The target is the transcription regulator PadR N-terminal domain-containing protein from unclassified Acidobacteriota.

Target sequence: MALETWQEQLRRGTLELAVLLAIAPGRRYGLEIIRRLEFTDLVLSEGVIYPILARLSRDGLLRAEWVSDEGPHPRKYYAVTARGRQRLAQMSREFRTFTRTIDRLIDEAAIGDQP

Starting minibinder sequence: RRILTPEEMRFYFGPEDIEELRRLRDELREFRDLYRRAAESGDVPEEDYRDFEESKVIAYEEFDRFLRAEDAR

In silico complex, binder last:
């Protein structure tokens, strides 16, 4: 089926925001990021998340580093850069304004009041 | 967790992403081989390795299926 569901459209539109939010509290390696997003019901495919991490790193919003002193094998950690924090703040403000507008329109249409 | 079809992958990736997806697929193959050897020697906790393998298998299959569909074009 070629038709994208509404939920998939929402996830795609918030993809980079969600990934940056998952990493913002502190550096994480790939599996931690995936588990964090699954916990919050913002589940994205593994084949989508890994390329997004690479893209955000290439764009300077994340930095990646290999850390070898936390276990028996090295792990690739991602951390949000200063540029990434500025971008995240901008995206968060824009998203909050957008959702506030949509919530008002939903309320005006009385969809949530239906029996 | 399900594996995205090539058509679903196209919602996220276009022709400009193909070279990067090939590089990531090759990287995942190399990491899978490395972690398999580490697990066989007991150097990693089995639970952590199993979760890593499942996630990497899913990503690899999504990349590989998408790339094969793009190559057939």
């Amino acid at each position: 089926m070629a038709l994208e569901t509404w939920q998939e459209q929402l996830r795609r539109g918030t993809l980079e925001l969600a990934v940056l939010l998952a990493i913002a509290p502190g550096r994480r390696y790939g599996l931690e990021i995936i588990r964090r997003l699954e916990f919050t019901d913002l589940v994205l495919s593994e084949g989508v998340i890994y390329p997004i991490l690479a893209r955000l790193s290439r764009d300077g919003l994340l930095r990646a580093e290999w850390v070898s002193d936390e276990g028996p094998h090295p792990r690739k950690y991602y951390a949000v850069t200063a540029r990434g924090r500025q971008r995240l703040a901008q995206m968060s403000r824009e998203f909050r304004t957008f959702t506030r507008t949509i919530d008002r329109l939903i309320d005006e249409a009385a969809i949530g009041d239906q029996p | 967790r399900r594996i995205l079809t090539p058509e679903e992958m196209r919602f996220y990736f276009g022709p400009e992403d193909i070279e990067e997806l090939r590089r990531l697929r090759d990287e995942l193959r190399e990491f899978r081989d490395l972690y398999r050897r580490a697990a066989e020697s007991g150097d990693v906790p089995e639970e952590d390795y199993r979760d890593f393998e499942e996630s990497k298998v899913i990503a690899y299959e999504e990349f590989d299926r998408f790339l094969r569909a793009e190559d057939a074009r």

All structures here are computational predictions, and every outcome is computed from the modelled interface rather than measured.

We begin by changing the binder's glutamate 62 to lysine. Glu62, in helix 3, hydrogen bonds to target Ser45 and to the backbone of Gly47, against which it also rests. In the prediction, this variant looks like a worse binder than the starting design, which remains the incumbent, our best design so far. The complex cannot be modelled reliably, so we can only suppose that a long, positive side chain suits this spot poorly.

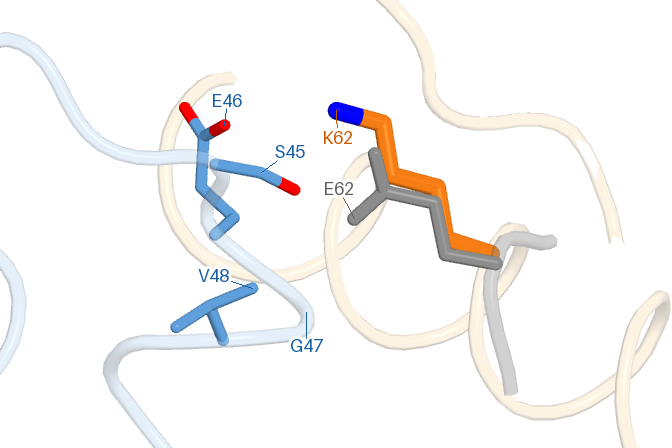
Glutamate 62 to lysine, laid onto the earlier design's pose, with the old side chain in gray, the new one in orange, and target Ser45, Glu46, Gly47 and Val48 in blue. Throughout, dashed lines are the polar contacts of just the one model drawn; only those that persist from model to model count as bonds in the text.

Also in helix 3, we change aspartate 48 to histidine. Asp48 only grazes target Arg75. The predicted change in binding is essentially none, and the incumbent stays. His48 does hydrogen bond to Arg75, so a new contact need not bring a net gain.

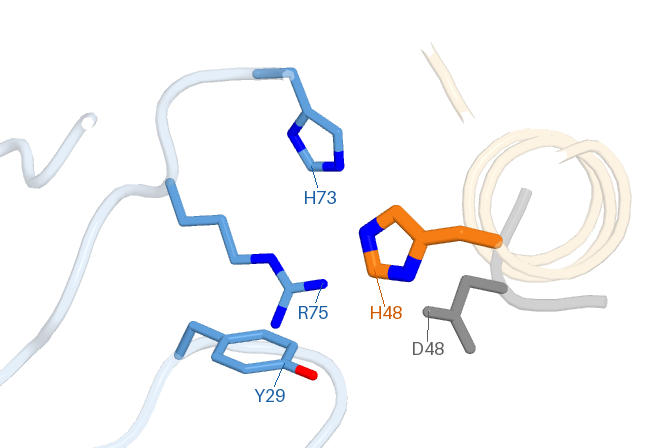
Aspartate 48 to histidine, with target Tyr29, His73 and Arg75.

The next variant changes glutamate 62 to arginine, again replacing the side chain that hydrogen bonds to target Ser45 and Gly47. On evaluation, it is predicted to bind more weakly than the incumbent and is set aside. Its placement on the target is uncertain. Arginine and lysine share length and positive charge, and either property could be responsible.

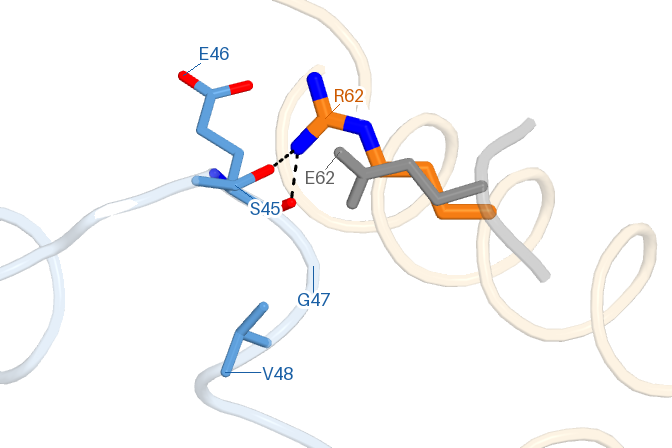
Glutamate 62 to arginine, with target Ser45, Glu46, Gly47 and Val48.

In the loop after the binder's first helix, we change phenylalanine 13 to glutamate. Phe13 lies against target Val48 and Pro51. The computed effect on binding is unfavorable, so Phe13 stays. No trustworthy bound structure emerges, but a carboxylate is probably a poor substitute for a ring that covers nonpolar side chains.

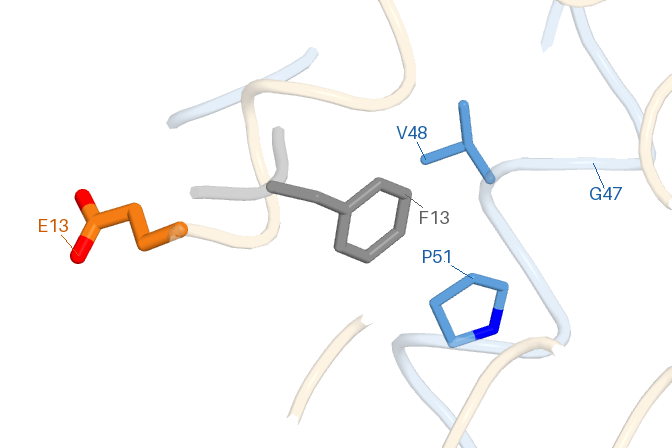
Phenylalanine 13 to glutamate, with target Gly47, Val48 and Pro51.

Now consider phenylalanine 52 to glutamate, in helix 3, where the ring makes only glancing contact with target Leu31. After this change, the binder is expected to bind tighter, and the variant becomes the incumbent. Glu52 rests against target Tyr29 and forms a salt bridge with target Arg75, while binder Tyr49 settles against target Gly71, Pro72 and Arg75. The likely lesson is that an acid makes better use of a site near arginine than a loosely packed ring does.

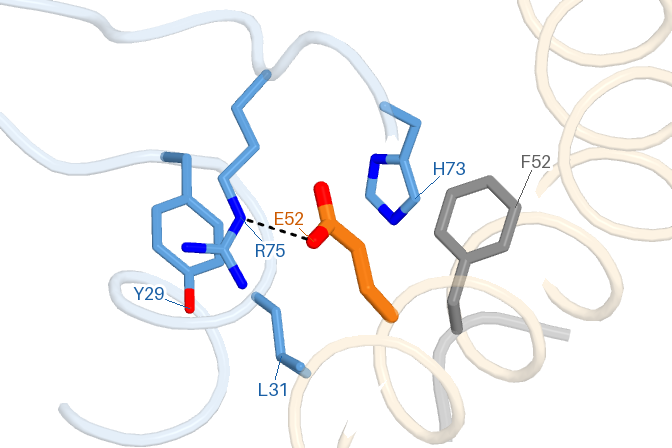
Phenylalanine 52 to glutamate, with target Tyr29, Leu31, His73 and Arg75.

On that background we change glutamate 62 to serine. In the incumbent, Glu62 hydrogen bonds to target Ser45 and the Gly47 backbone, touches Gly47, and lies near target Glu46. The serine variant looks like a better binder in the prediction and is carried forward. Ser62 merely brushes Gly47, and binder Arg2 gains a backbone hydrogen bond to Ser45. A small, neutral residue plausibly relieves repulsion from Glu46 without the bulk of lysine or arginine.

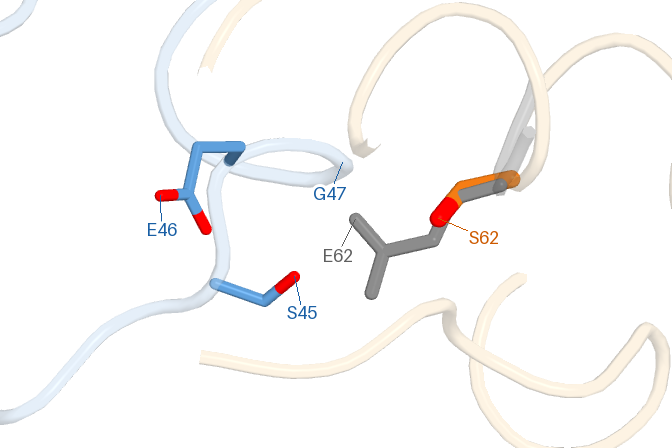
Glutamate 62 to serine, with target Ser45, Glu46 and Gly47.

Next comes aspartate 48 to glutamate. Asp48 now sits just within reach of target Leu31, Arg35 and Arg75. The computed change in binding is negligible, so we keep the aspartate. The longer Glu48 hydrogen bonds to target Tyr29 and forms a salt bridge with Arg75. These contacts may only repay the cost of shedding water and ordering a flexible side chain.

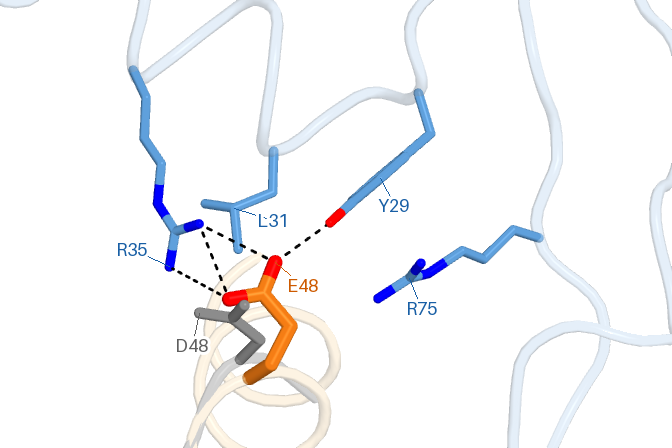
Aspartate 48 to glutamate, with target Tyr29, Leu31, Arg35 and Arg75.

In helix 1, we change tyrosine 12 to phenylalanine. Binder Tyr12 hydrogen bonds to target Glu8 and leans on target Arg12 and Val48. When evaluated, the variant is predicted to bind about as strongly as the incumbent, which stands. Phe12 lacks the hydrogen bond but nestles among target Arg12, Leu15 and Val48, suggesting that the ring matters more than its hydroxyl.

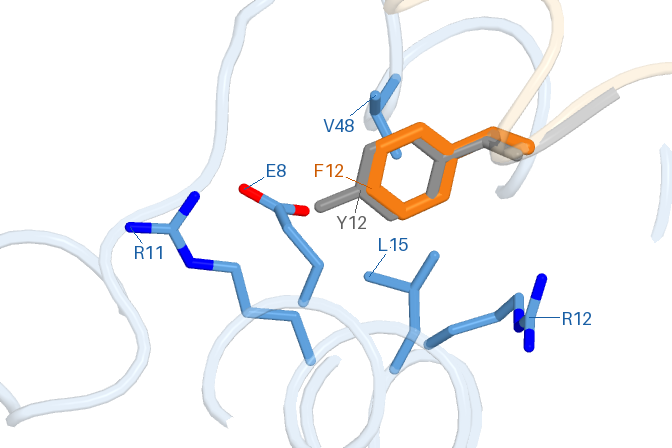
Tyrosine 12 to phenylalanine, with target Glu8, Arg12, Leu15 and Val48.

Back in helix 3, we change glutamate 53 to leucine. Glu53 has only marginal contact with target His73. The predicted effect on binding is favorable, making this the new incumbent. Leu53 itself has no lasting contact with the target. Elsewhere, binder Glu52 gains a hydrogen bond to His73 and binder Glu8 meets target Leu3, while binder Tyr49 leaves target Gly71, Pro72 and Arg75. The benefit seems indirect, and the contacts do not settle its cause.

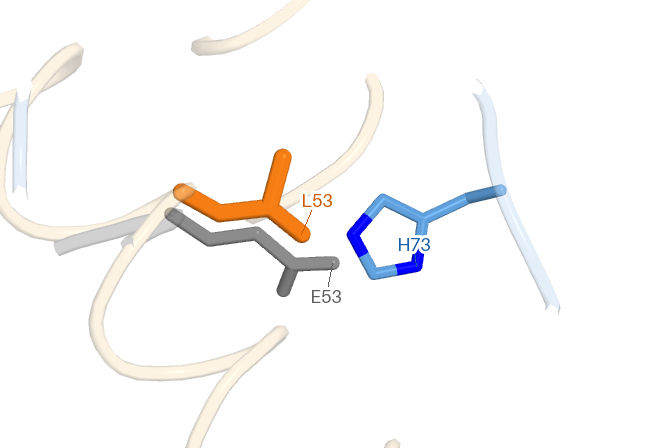
Glutamate 53 to leucine, with target His73.

Turning to helix 2, we change leucine 21 to glutamate. Leu21 sits against target Pro51. After this change, the binder is expected to bind far more loosely, and the leucine is retained. Glu21 finds no stable partner on the target. Binder Leu24 and Lys56 pick up target Tyr50, but binder Leu4, Glu8 and Phe11 lose target Gly47, Leu3 and Glu4, respectively. A charge in this nonpolar patch probably disturbs how the whole binder sits.

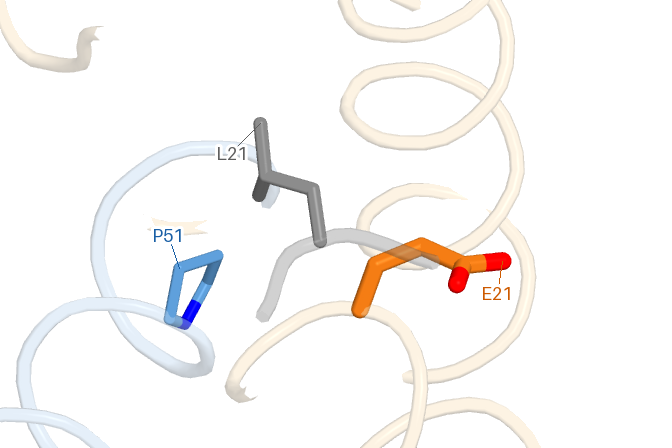
Leucine 21 to glutamate, with target Pro51.

Changing glutamate 52 to phenylalanine restores the starting residue there. In the incumbent, Glu52 lies against target Tyr29 and Arg75, with a salt bridge to Arg75 and a hydrogen bond to target His73. As modelled, this variant looks like a much worse binder, so Glu52 stays. Phe52 holds no persistent target contact, and binder Glu8 loses target Leu3. This supports the inference that the polar network around Glu52 is valuable.

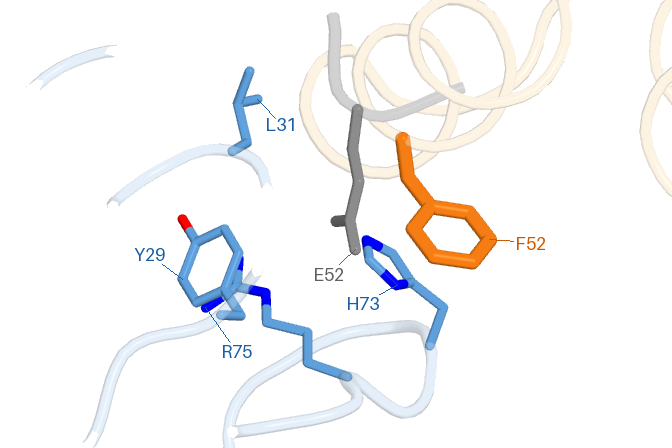
Glutamate 52 to phenylalanine, with target Tyr29, Leu31, His73 and Arg75.

We revisit aspartate 48 to glutamate in the present incumbent, where Asp48 forms a salt bridge with target Arg35. The predicted change in binding amounts to none, and the change is not kept. Glu48 preserves the bridge and adds a hydrogen bond to target Tyr29. Apparently either acid serves here.

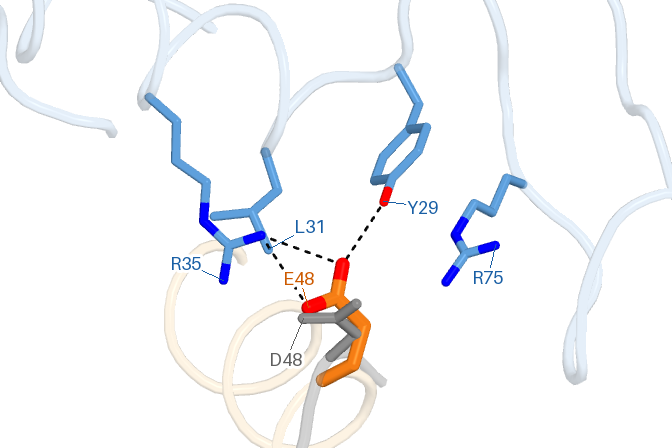
Aspartate 48 to glutamate, shown beside target Tyr29, Leu31, Arg35 and Arg75.

Another variant changes glutamate 27 to isoleucine, in helix 2. Glu27 only skims target Lys76. Evaluation predicts far weaker binding than for the incumbent, which we keep. Ile27 makes no consistent target contact. Binder Asp51 gains target Leu31, but binder Leu4, Glu8 and Glu52 lose their contacts with target Gly47, Leu3 and His73, respectively. Longer-range attraction to Lys76 may matter, though the local contacts do not explain so large an effect.

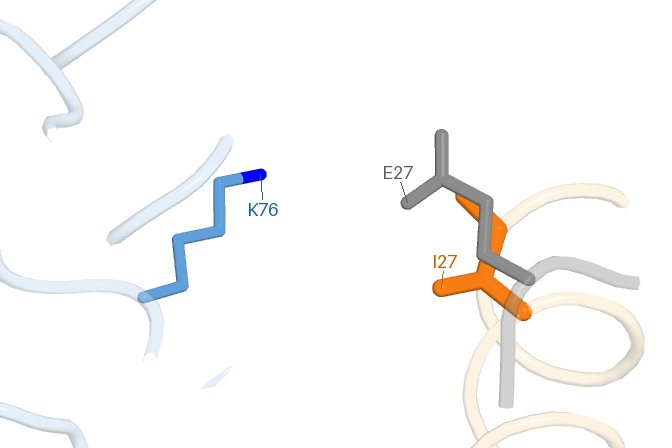
Glutamate 27 to isoleucine, with target Lys76.

One helical turn away, we change leucine 24 to tyrosine. Leu24 fits against target Pro51 and Ala54. The computed effect on binding is strongly unfavorable, and the incumbent holds. Tyr24 lies on target Tyr50 instead, while binder Leu4, Glu8 and Phe11 part from target Gly47, Leu3 and Gln9, respectively. The ring is probably too large for the leucine's niche and shifts the binder.

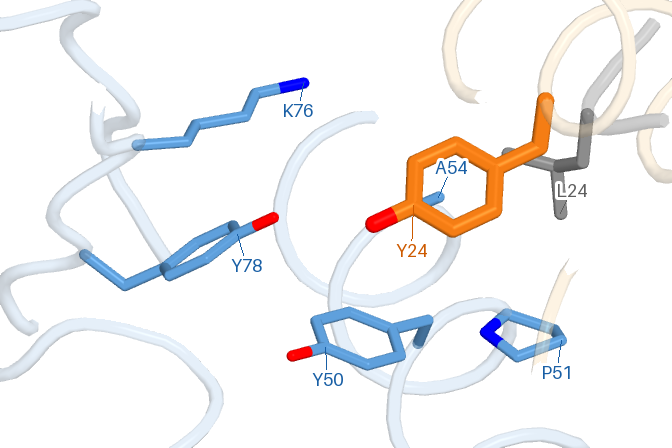
Leucine 24 to tyrosine, with target Tyr50, Pro51, Ala54, Lys76 and Tyr78.

Returning to helix 1, we change tyrosine 12 to glutamate. Here Tyr12 hydrogen bonds to target Glu8 and contacts target Arg12, Leu15 and Val48. After the change, the binder is predicted to bind more loosely, so Tyr12 remains. Glu12 still touches Val48 and forms a salt bridge with target Arg11, but binder Phe11 no longer packs against target Gln9 and Arg12, and binder Glu8 loses target Leu3. An ion pair seemingly cannot replace the packing that either aromatic ring provides.

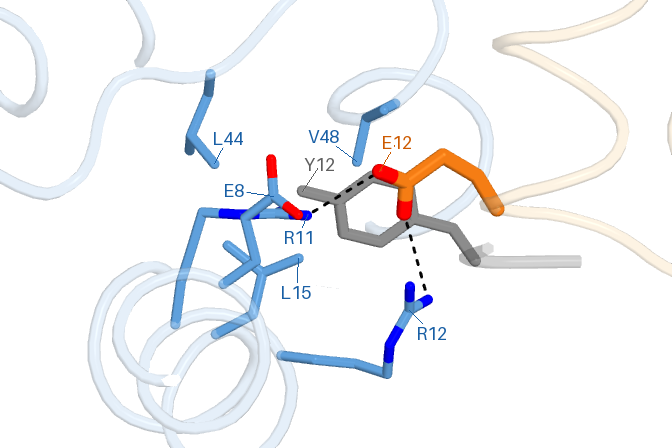
Tyrosine 12 to glutamate, with target Glu8, Arg11, Arg12, Leu15 and Val48.

In the binder's N-terminal loop, we change arginine 2 to methionine. Arg2 makes a backbone hydrogen bond to target Ser45. In the prediction, this variant looks like neither a better nor a worse binder than the incumbent, and it is not adopted. Met2 makes the same bond, presumably because a backbone contact depends little on the side chain.

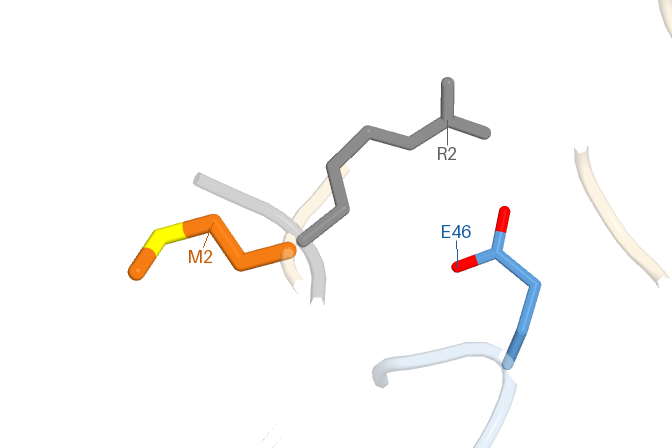
Arginine 2 to methionine, with target Glu46.

The best design overall combines phenylalanine 52 to glutamate, glutamate 62 to serine and glutamate 53 to leucine. It is predicted to bind far better than the start, and its interface is modelled with confidence.

Final sequence: RRILTPEEMRFYFGPEDIEELRRLRDELREFRDLYRRAAESGDVPEEDYRDELESKVIAYESFDRFLRAEDAR

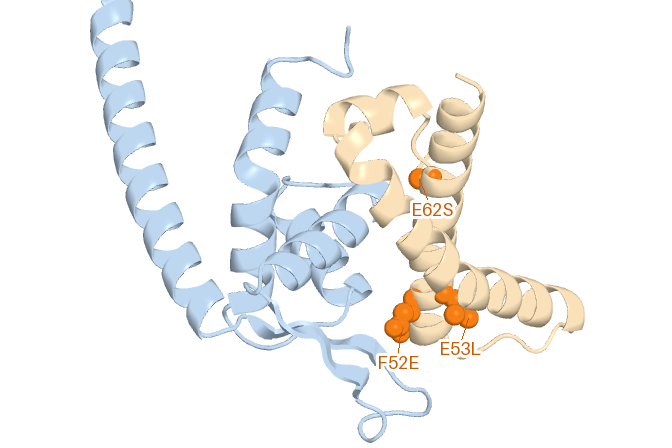
The whole final complex, with the target in pale blue, the binder in pale orange, and the side chains that differ from the start as orange spheres.

What, then, does this target want? The predictions favor nonpolar cover for its Val48, Pro51 and Ala54, supplied by an aromatic ring at binder position 12, phenylalanine at 13, and leucines at 21 and 24. In the final model, binder Phe11 extends the interface along the target's N-terminal region, and binder Ile58, Ala59 and Phe63 line the stretch from target Glu46 to Pro51.

Around this core, the predictions favor acids facing the target's basic residues. The clearest case is binder Glu52, beside target Arg75, Tyr29 and His73. Binder Glu27 is also preferred to isoleucine, for less certain reasons. Binder Asp17, Glu20 and Asp51 pair with target Arg55, Arg58 and Arg35, respectively, although no variant tests them. Binder position 62 does best with a small, neutral serine, and position 53 prefers leucine to glutamate, while positions 2 and 48 tolerate the changes tried.

The predictions argue against glutamate at binder positions 12, 13 and 21, a bulky ring at 24, phenylalanine at 52, and long charged side chains at 62, especially positive ones.